The target is a DNA-binding MarR family transcriptional regulator from an unclassified Pseudoclavibacter.

Target sequence: MSLSVDSTYGGRVPGQEDERIELLAQATALDATFRDAALRTFLPPLLDIDLTVQQLKVLTVLVTTEDGTTGARLAGMFDVSMASMSKLLDRLEAREMVSRHEDPDDARAKRVRATDTARSAMRNLVVTGPEFRDGILGDLELGDLRAFVRGMTAVSDALAARAGRSSRGTDGAE

Starting minibinder sequence: FRDFDLRLLDVLEEFLEELEEDEDAKNKTKQEILDDAVEYINENLNISPLEFPFEFLSIVFFFSQ

The predicted pose of the binder on its target:
């Protein structure tokens, strides 16, 4: 038993540490249910789309890279030959998912960018921010939404503090 | 979050390769394939407790920008 019921029964109220342990257990228990529901929301568009997973991986990188990148960088990122990456990019270009342009600062380099068509297709494959905000988060009671934002902010701050310590070796520099 | 997206896609690719080689899969409905994919990902995507909810929310923020 994760909590001491005998302590509570003996007239002692569980402290804040007992509540923390219970809440962590509850959060952990929800993980499998949340993952199952999220996957069942997220996977059907991926299973239905007429793109290979390799094409989806390349598009994921390109839609997150505003200025695009080169075929050489993509080949290196995915550990494939330039010939293999070139064939993949040719297929995506033929489907109007990518475009290739000369780099204005380096005429020898071709930059690959996701088109608006590709950005729209990738947006439709995942739960979009507006749909998540207007649907699930938007339907939360205000008290629950407020608590969610507080929790996410605290986790974000904790992660940022840890990243700062591990990279600099100086304590407490704000 | 891009790393999580690529990890998820790697596991999905493994599932689809196995599905392509499975003669019985030709007779499966879309729902049966989804059920199999969810099970495969749950068994093969190595994620610490609570990591999935935060990574999933990162995907939402990624595509909302």
């Amino acid at each position: 038993m994760s909590l001491s019921v005998d302590s509570t029964y003996g007239g002692r109220v569980p402290g804040q540490e007992d509540e923390r342990i219970e809440l962590l257990a509850q959060a952990t228990a929800l993980d499998a249910t949340f993952r199952d529901a999220a996957l069942r929301t997220f996977l059907p568009p991926l299973l239905d789309i007429d793109l290979t997973v390799q094409q989806l991986k390349v598009l994921t990188v390109l839609v997150t890279t505003e200025d695009g990148t080169t075929g050489a960088r993509l080949a290196g990122m995915f550990d494939v030959s330039m010939a293999s990456m070139s064939k993949l990019l040719d297929r995506l270009e033929a489907r109007e998912m990518v475009s290739r342009h000369e780099d204005p600062d380096d005429a020898r380099a071709k930059r690959v960018r996701a088109t608006d068509t590709a950005r729209s297709a990738m947006r439709n494959l995942v739960v979009t921010g507006p749909e998540f905000r207007d649907g699930i988060l938007g339907d939360l009671e205000l008290g629950d939404l407020r608590a969610f934002v507080r929790g996410m902010t605290a986790v974000s701050d904790a992660l940022a503090a840890r990243a700062g310590r591990s990279s600099r070796g100086t304590d407490g520099a704000e | 979050f891009r790393d999580f997206d690529l990890r998820l896609l790697d596991v999905l690719e493994e599932f689809l390769e196995e599905l392509e080689e499975d003669e019985d899969a030709k007779n499966k409905t879309k729902q049966e394939i989804l059920d199999d994919a969810v099970e495969y990902i749950n068994e093969n995507l190595n994620i610490s407790p609570l990591e999935f909810p935060f990574e999933f929310l990162s995907i939402v923020f990624f595509f909302s920008q």

All structures and outcomes here are computed predictions, and none has been confirmed by experiment.

## Position 5: leucine

Problem: The binder's Asp5, in its first helix, only grazes the target's Thr60. What follows from changing aspartate 5 to leucine?

Solution: Predicted binding is improved, and this candidate becomes the best design so far. Leu5 rests against the target's Phe42 and Thr60, while the binder's Phe1 and Arg2 gain packing against the target's Thr64. A hydrocarbon side chain probably suits this largely nonpolar patch better than a charged one.

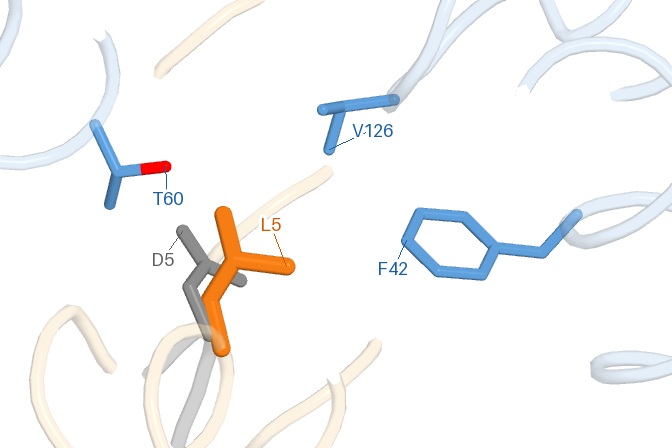
Aspartate 5 (gray) to leucine (orange), with the target's Phe42, Thr60 and Val126 in blue. Throughout, dashed lines are the polar contacts of just the one model drawn; the text counts only contacts that most of the models share.

## Position 63: tryptophan

Problem: In the binder's fourth helix, Phe63 lies against the target's Val63, Met122, Arg123 and Val126, and its backbone hydrogen-bonds to Arg123. How does changing phenylalanine 63 to tryptophan fare?

Solution: The candidate is predicted to bind worse than the best design so far and is dropped. Tryptophan keeps those neighbours and reaches the target's Thr128, but the hydrogen bond disappears. The larger ring may push the backbone out of position.

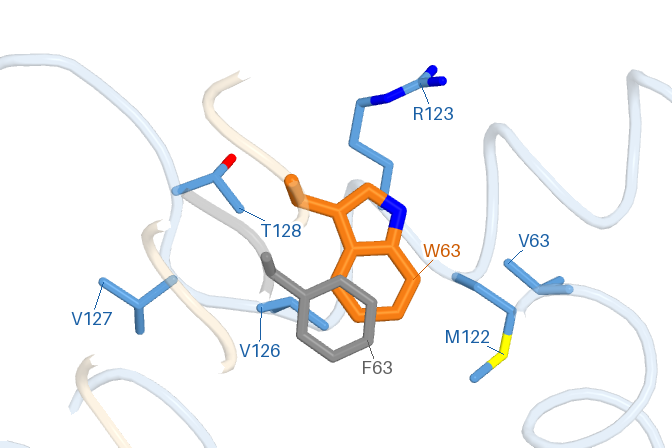
Phenylalanine 63 to tryptophan, among target residues including Met122, Arg123, Val126 and Thr128.

## Position 42: isoleucine

Problem: Asn42, in the binder's third helix, has only faint contact with the target's Arg35, Asp36 and Leu39. What does changing asparagine 42 to isoleucine do?

Solution: The replacement is predicted to be neutral, so Asn42 stays. Isoleucine settles against the target's Asp36 and Leu39. Any benefit from meeting the leucine may be offset by covering part of a charged aspartate.

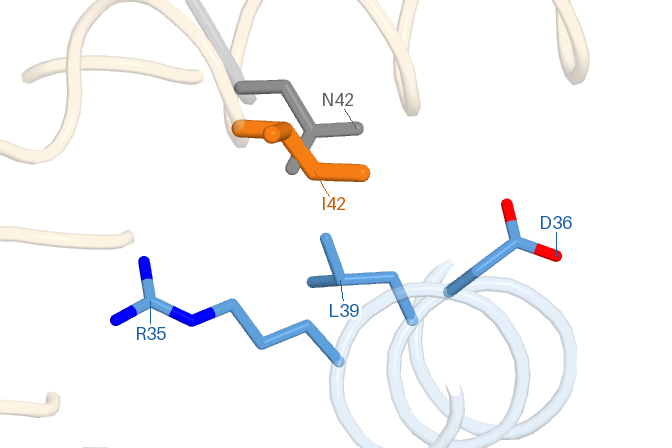
Asparagine 42 to isoleucine, beside the target's Arg35, Asp36 and Leu39.

## Position 37: tyrosine

Problem: The binder's Ala37, also in the third helix, just brushes the target's Leu43. What is the effect of changing alanine 37 to tyrosine?

Solution: Predicted binding is reduced, and alanine is retained. Tyrosine does lie against Leu43, and the binder's Pro53 meets the target's Asp31. These added contacts do not explain the loss, though the ring may be too bulky for this site.

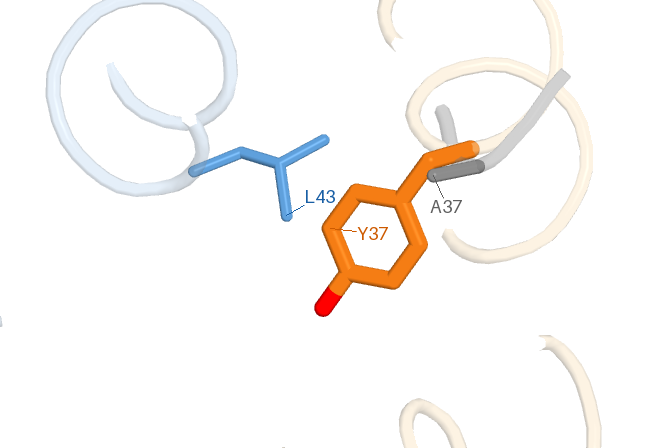
Alanine 37 to tyrosine, next to the target's Leu43.

## Position 41: valine

Problem: Ile41, in the binder's third helix, touches the target's Leu39 and Leu43. What happens on changing isoleucine 41 to valine?

Solution: Predicted binding is essentially unchanged, and the replacement is not carried forward. Valine, smaller by one carbon, still reaches Leu39, but neither it nor the binder's Leu34 holds on to Leu43. The binder's Pro53 picks up the target's Asp31. A small trim seems tolerable here.

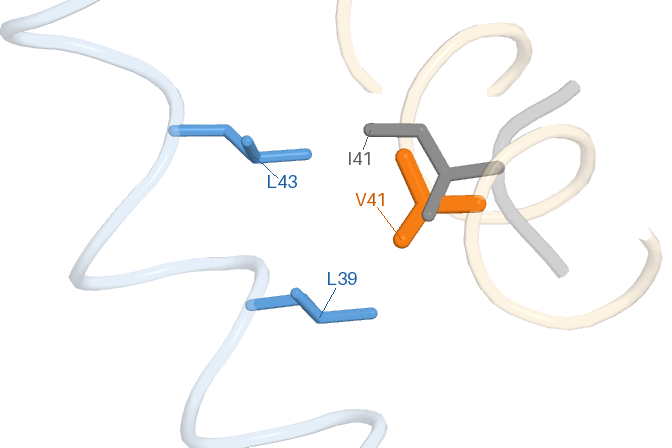
Isoleucine 41 to valine, with the target's Leu39 and Leu43.

## Position 45: tyrosine

Problem: Leu45 sits in a binder loop, in marginal contact with the target's Arg35. How does the design respond to changing leucine 45 to tyrosine?

Solution: The result is a predicted loss, so Leu45 remains. Tyrosine engages Arg35 just as weakly, and the binder's Leu50 gains packing against the target's Asp31. The contacts offer no clear cause.

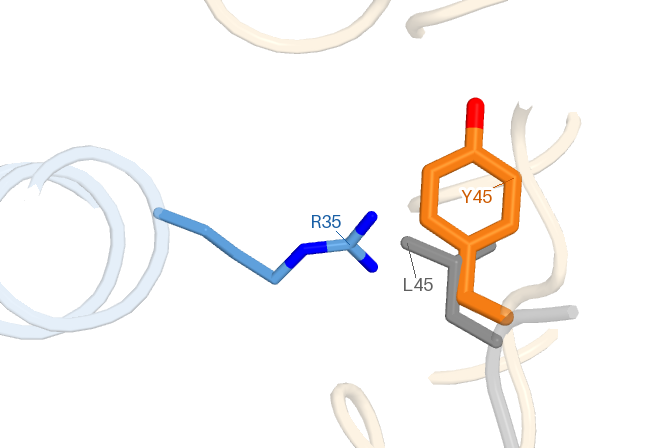
Leucine 45 to tyrosine, near the target's Arg35.

## Position 63: aspartate

Problem: The binder's Phe63 nestles among the target's Val63, Met122, Arg123 and Val126. What comes of changing phenylalanine 63 to aspartate?

Solution: This replacement is predicted to destabilize the complex and is discarded. Aspartate keeps only a glancing contact with Arg123, without the backbone hydrogen bond. The binder's Phe56 and Phe62 also lose the target's Phe42 and Thr64, respectively. Despite the nearby positive charge, the site appears to need nonpolar bulk.

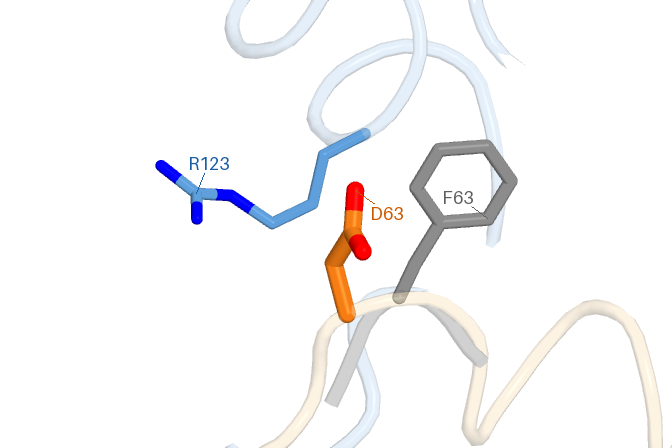
Phenylalanine 63 to aspartate by the target's Arg123, with the old binder laid onto the new pose.

## Position 5: phenylalanine

Problem: The binder's Leu5, adopted earlier, contacts the target's Phe42 and Thr60. What does changing leucine 5 to phenylalanine bring?

Solution: The candidate is predicted to bind about as well as the best design so far, which keeps Leu5. The ring holds the same partners and extends to the target's Val126. Either hydrophobic residue seems to cover this patch adequately.

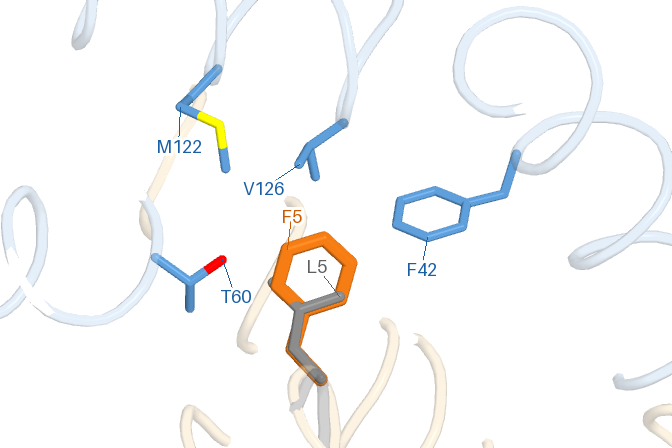
Leucine 5 to phenylalanine, with the target's Phe42, Thr60, Met122 and Val126.

## Position 56: asparagine

Problem: Phe56, in the binder's fourth helix, presses against the target's Phe34, Ala38 and Phe42. What results from changing phenylalanine 56 to asparagine?

Solution: The replacement is predicted to be deleterious, and Phe56 is kept. Asparagine makes no lasting contact with the target. Its short, polar side chain is probably a poor match for this aromatic, water-avoiding surface.

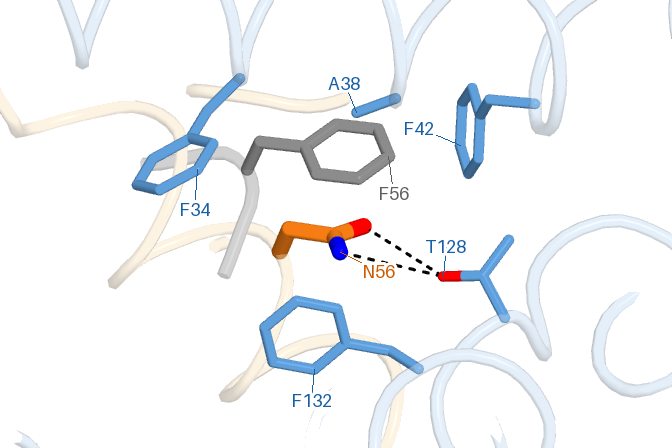
Phenylalanine 56 to asparagine, with target residues including Phe34, Ala38 and Phe42.

## Position 52: glutamine

Problem: In the same binder helix, Phe52 lies across the target's Phe34, Arg35, Ala38 and Leu39. How does changing phenylalanine 52 to glutamine turn out?

Solution: Predicted binding is reduced, so the candidate is set aside. Glutamine leaves those partners for the target's Asp31, and the binder's Leu50 loses its backbone hydrogen bond to that aspartate. A flexible amide apparently cannot replace the ring's broad nonpolar face.

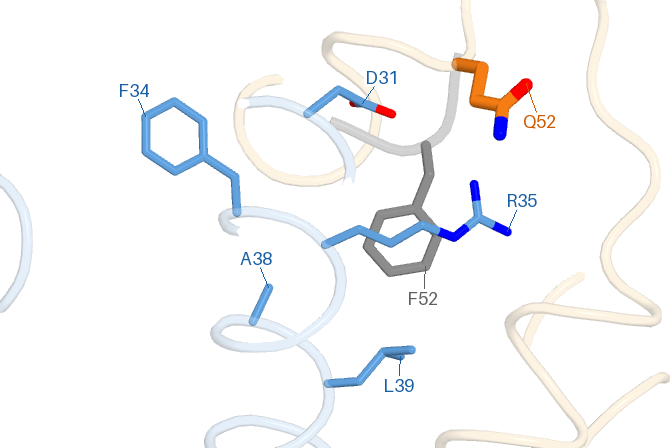
Phenylalanine 52 to glutamine, with the target's Asp31, Phe34, Arg35, Ala38 and Leu39.

## Position 52: asparagine

Problem: With the binder's Phe52 still against the target's Phe34, Arg35, Ala38 and Leu39, what about changing phenylalanine 52 to asparagine?

Solution: This is also a predicted loss and is not kept. Asparagine finds no stable partner. The binder's Leu5 and Leu8 part from the target's Phe42, and its Pro53 from the target's Phe34, while its Arg2 and Pro49 pick up the target's Val61 and Asp31, respectively. The ring may help seat the wider interface.

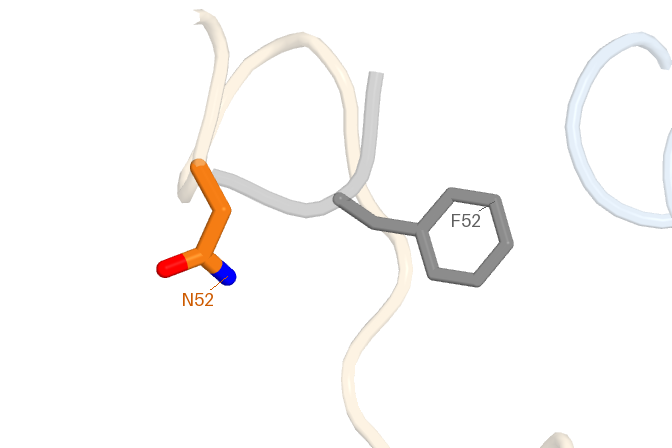
Phenylalanine 52 to asparagine, with the old binder laid onto the new pose and no target residue near enough to draw.

## Position 10: proline

Problem: Asp10, in the binder's first helix, forms a salt bridge with the target's Lys57. What follows from changing aspartate 10 to proline?

Solution: The candidate is predicted to bind worse, and Asp10 stays. Proline touches Lys57 but cannot pair with its charge. The binder's Leu9 loses the target's Val53, although its Arg2 gains hydrogen bonds to the target backbone at Val61 and Thr64. The missing salt bridge and proline's tendency to disrupt helices are both plausible causes.

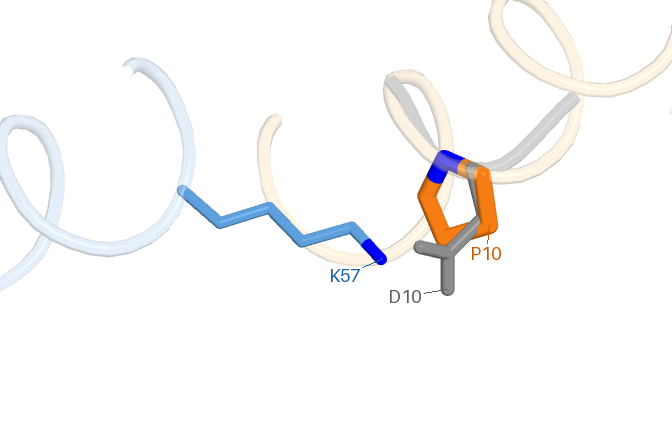
Aspartate 10 to proline, beside the target's Lys57.

## Position 63: histidine

Problem: The binder's Phe63 meets the target's Val63, Met122, Arg123 and Val126. What is the effect of changing phenylalanine 63 to histidine?

Solution: The replacement is predicted to be deleterious and is left behind. Histidine preserves most of the packing but loses Val63 and the backbone hydrogen bond to Arg123. Tryptophan and aspartate lose that bond too, suggesting that phenylalanine's size and nonpolar character position the backbone well.

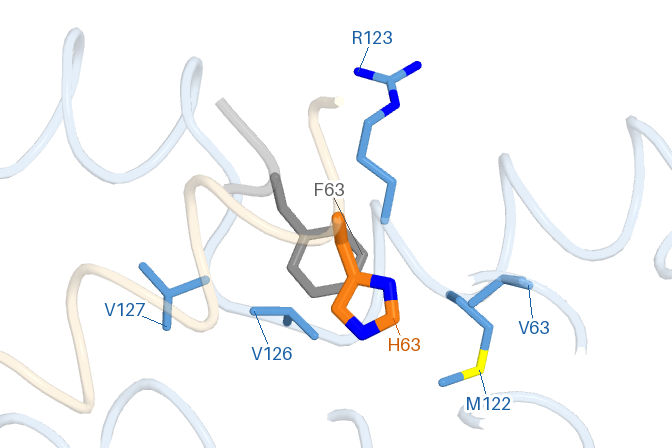
Phenylalanine 63 to histidine, with the target's Val63, Met122, Arg123, Val126 and Val127.

## Position 62: tyrosine

Problem: Phe62, in the binder's fourth helix, leans on the target's Thr64. What does changing phenylalanine 62 to tyrosine do?

Solution: The predicted effect is neutral, so Phe62 remains. Tyrosine keeps the Thr64 contact and adds a hydrogen bond to the backbone of the target's Val63. That bond may merely replace one that water would otherwise supply.

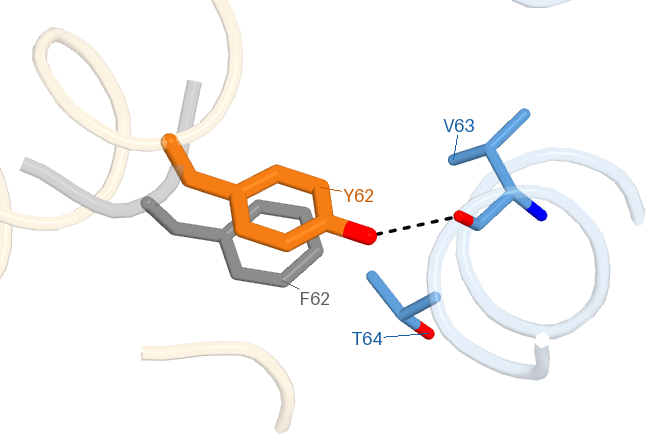
Phenylalanine 62 to tyrosine, next to the target's Val63 and Thr64.

## Position 57: alanine

Problem: Leu57, in the binder's fourth helix, contacts the target's Phe34, Phe132, Phe148 and Met152. How does changing leucine 57 to alanine fare?

Solution: Predicted binding is about the same, and the best design so far keeps Leu57. Alanine retains only Met152, while the binder's Leu50 gains packing against the target's Asp31. The contacts do not explain why shedding so much hydrophobic packing is tolerated.

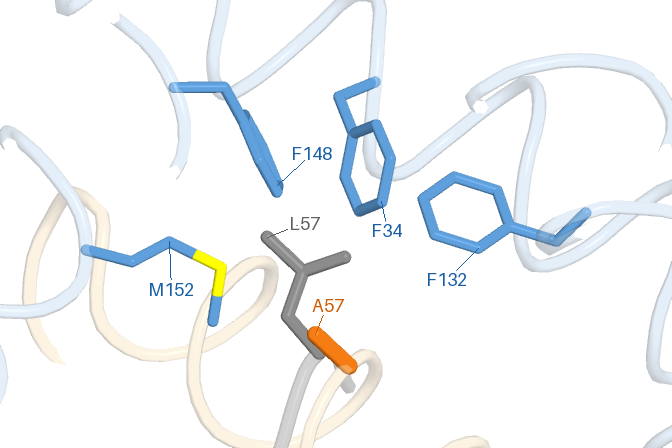
Leucine 57 to alanine, among the target's Phe34, Phe132, Phe148 and Met152.

## Position 62: threonine

Problem: The ring of the binder's Phe62 rests on the target's Thr64. What happens on changing phenylalanine 62 to threonine?

Solution: The replacement is predicted to destabilize the complex and is dropped. Threonine has no persistent target contact, and the neighbouring Phe63 loses the target's Met122. The binder's Leu12 and Pro53 do gain the target's Val53 and Asp31, respectively. Since tyrosine is tolerated, a large ring here probably helps hold the helix end against the target.

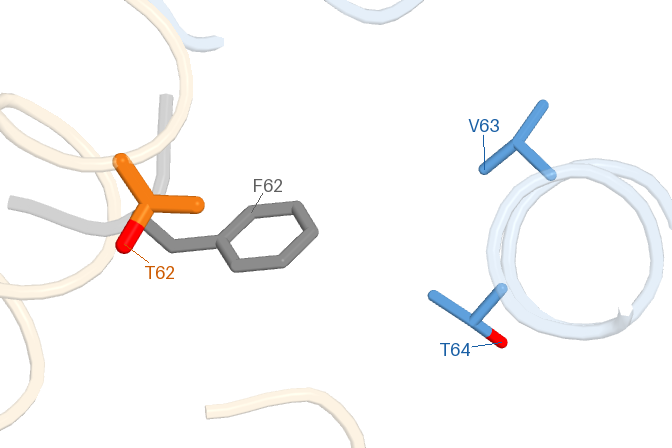
Phenylalanine 62 to threonine, with the target's Val63 and Thr64.

## Position 1: serine

Problem: Phe1, just ahead of the binder's first helix, touches the target's Thr64. What comes of changing phenylalanine 1 to serine?

Solution: The replacement is predicted to be beneficial and is carried forward. Serine makes no consistent contact with the target, so the contacts do not account for the gain. A small polar residue may simply suit the end of the chain better.

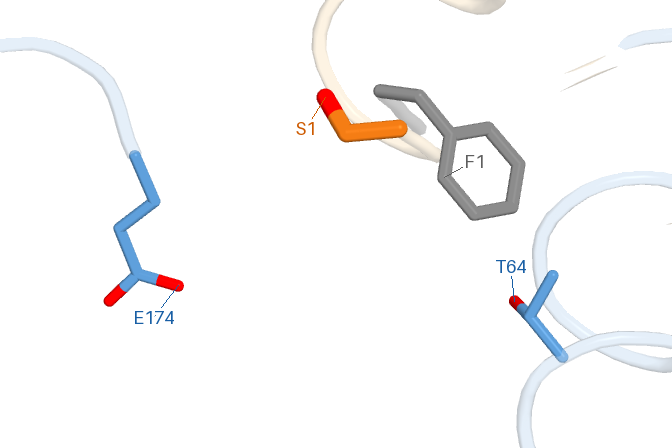
Phenylalanine 1 to serine, with the target's Thr64 and Glu174.

## The resulting design

The best design overall combines aspartate 5 to leucine with phenylalanine 1 to serine. It is predicted to bind far better than the starting design, and its interface is modelled with confidence.

Final sequence: SRDFLLRLLDVLEEFLEELEEDEDAKNKTKQEILDDAVEYINENLNISPLEFPFEFLSIVFFFSQ

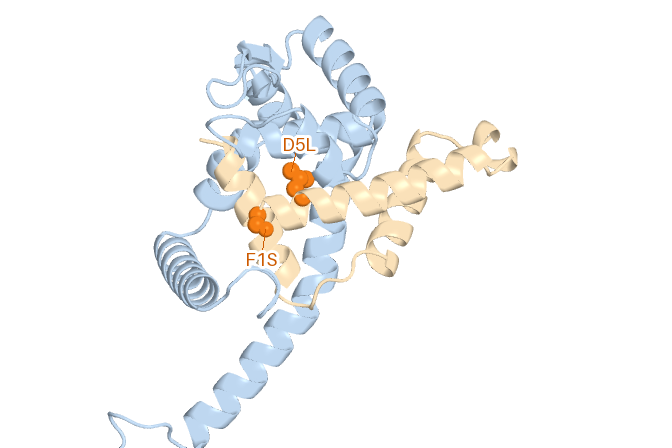
The whole final complex, with the target pale blue, the binder pale orange and side chains that differ from the start as orange spheres.

## What this target wants from a binder

The predictions favor a mostly hydrophobic binder face, with phenylalanines at 52 and 56 covering the target helix from Phe34 to Phe42. They favor phenylalanine at binder position 63, by the target's Met122, Arg123 and Val126, over larger or more polar alternatives. Binder position 62 accepts phenylalanine or tyrosine, position 5 does better with leucine or phenylalanine than aspartate, and position 1 prefers serine to phenylalanine.

In the model, charge pairs complete the interface. The binder's Asp10 and Glu13 meet the target's Lys57, its Lys30 meets the target's Asp48, and its Asp35 meets the target's Arg40, though only Asp10 is probed.

Smaller nonpolar residues are tolerated at binder positions 41 and 57, and extra contacts alone do not ensure a predicted gain. The predictions argue against tyrosine at 37 or 45, proline at 10, and trading the rings at 52, 56, 62 or 63 for smaller polar or charged side chains.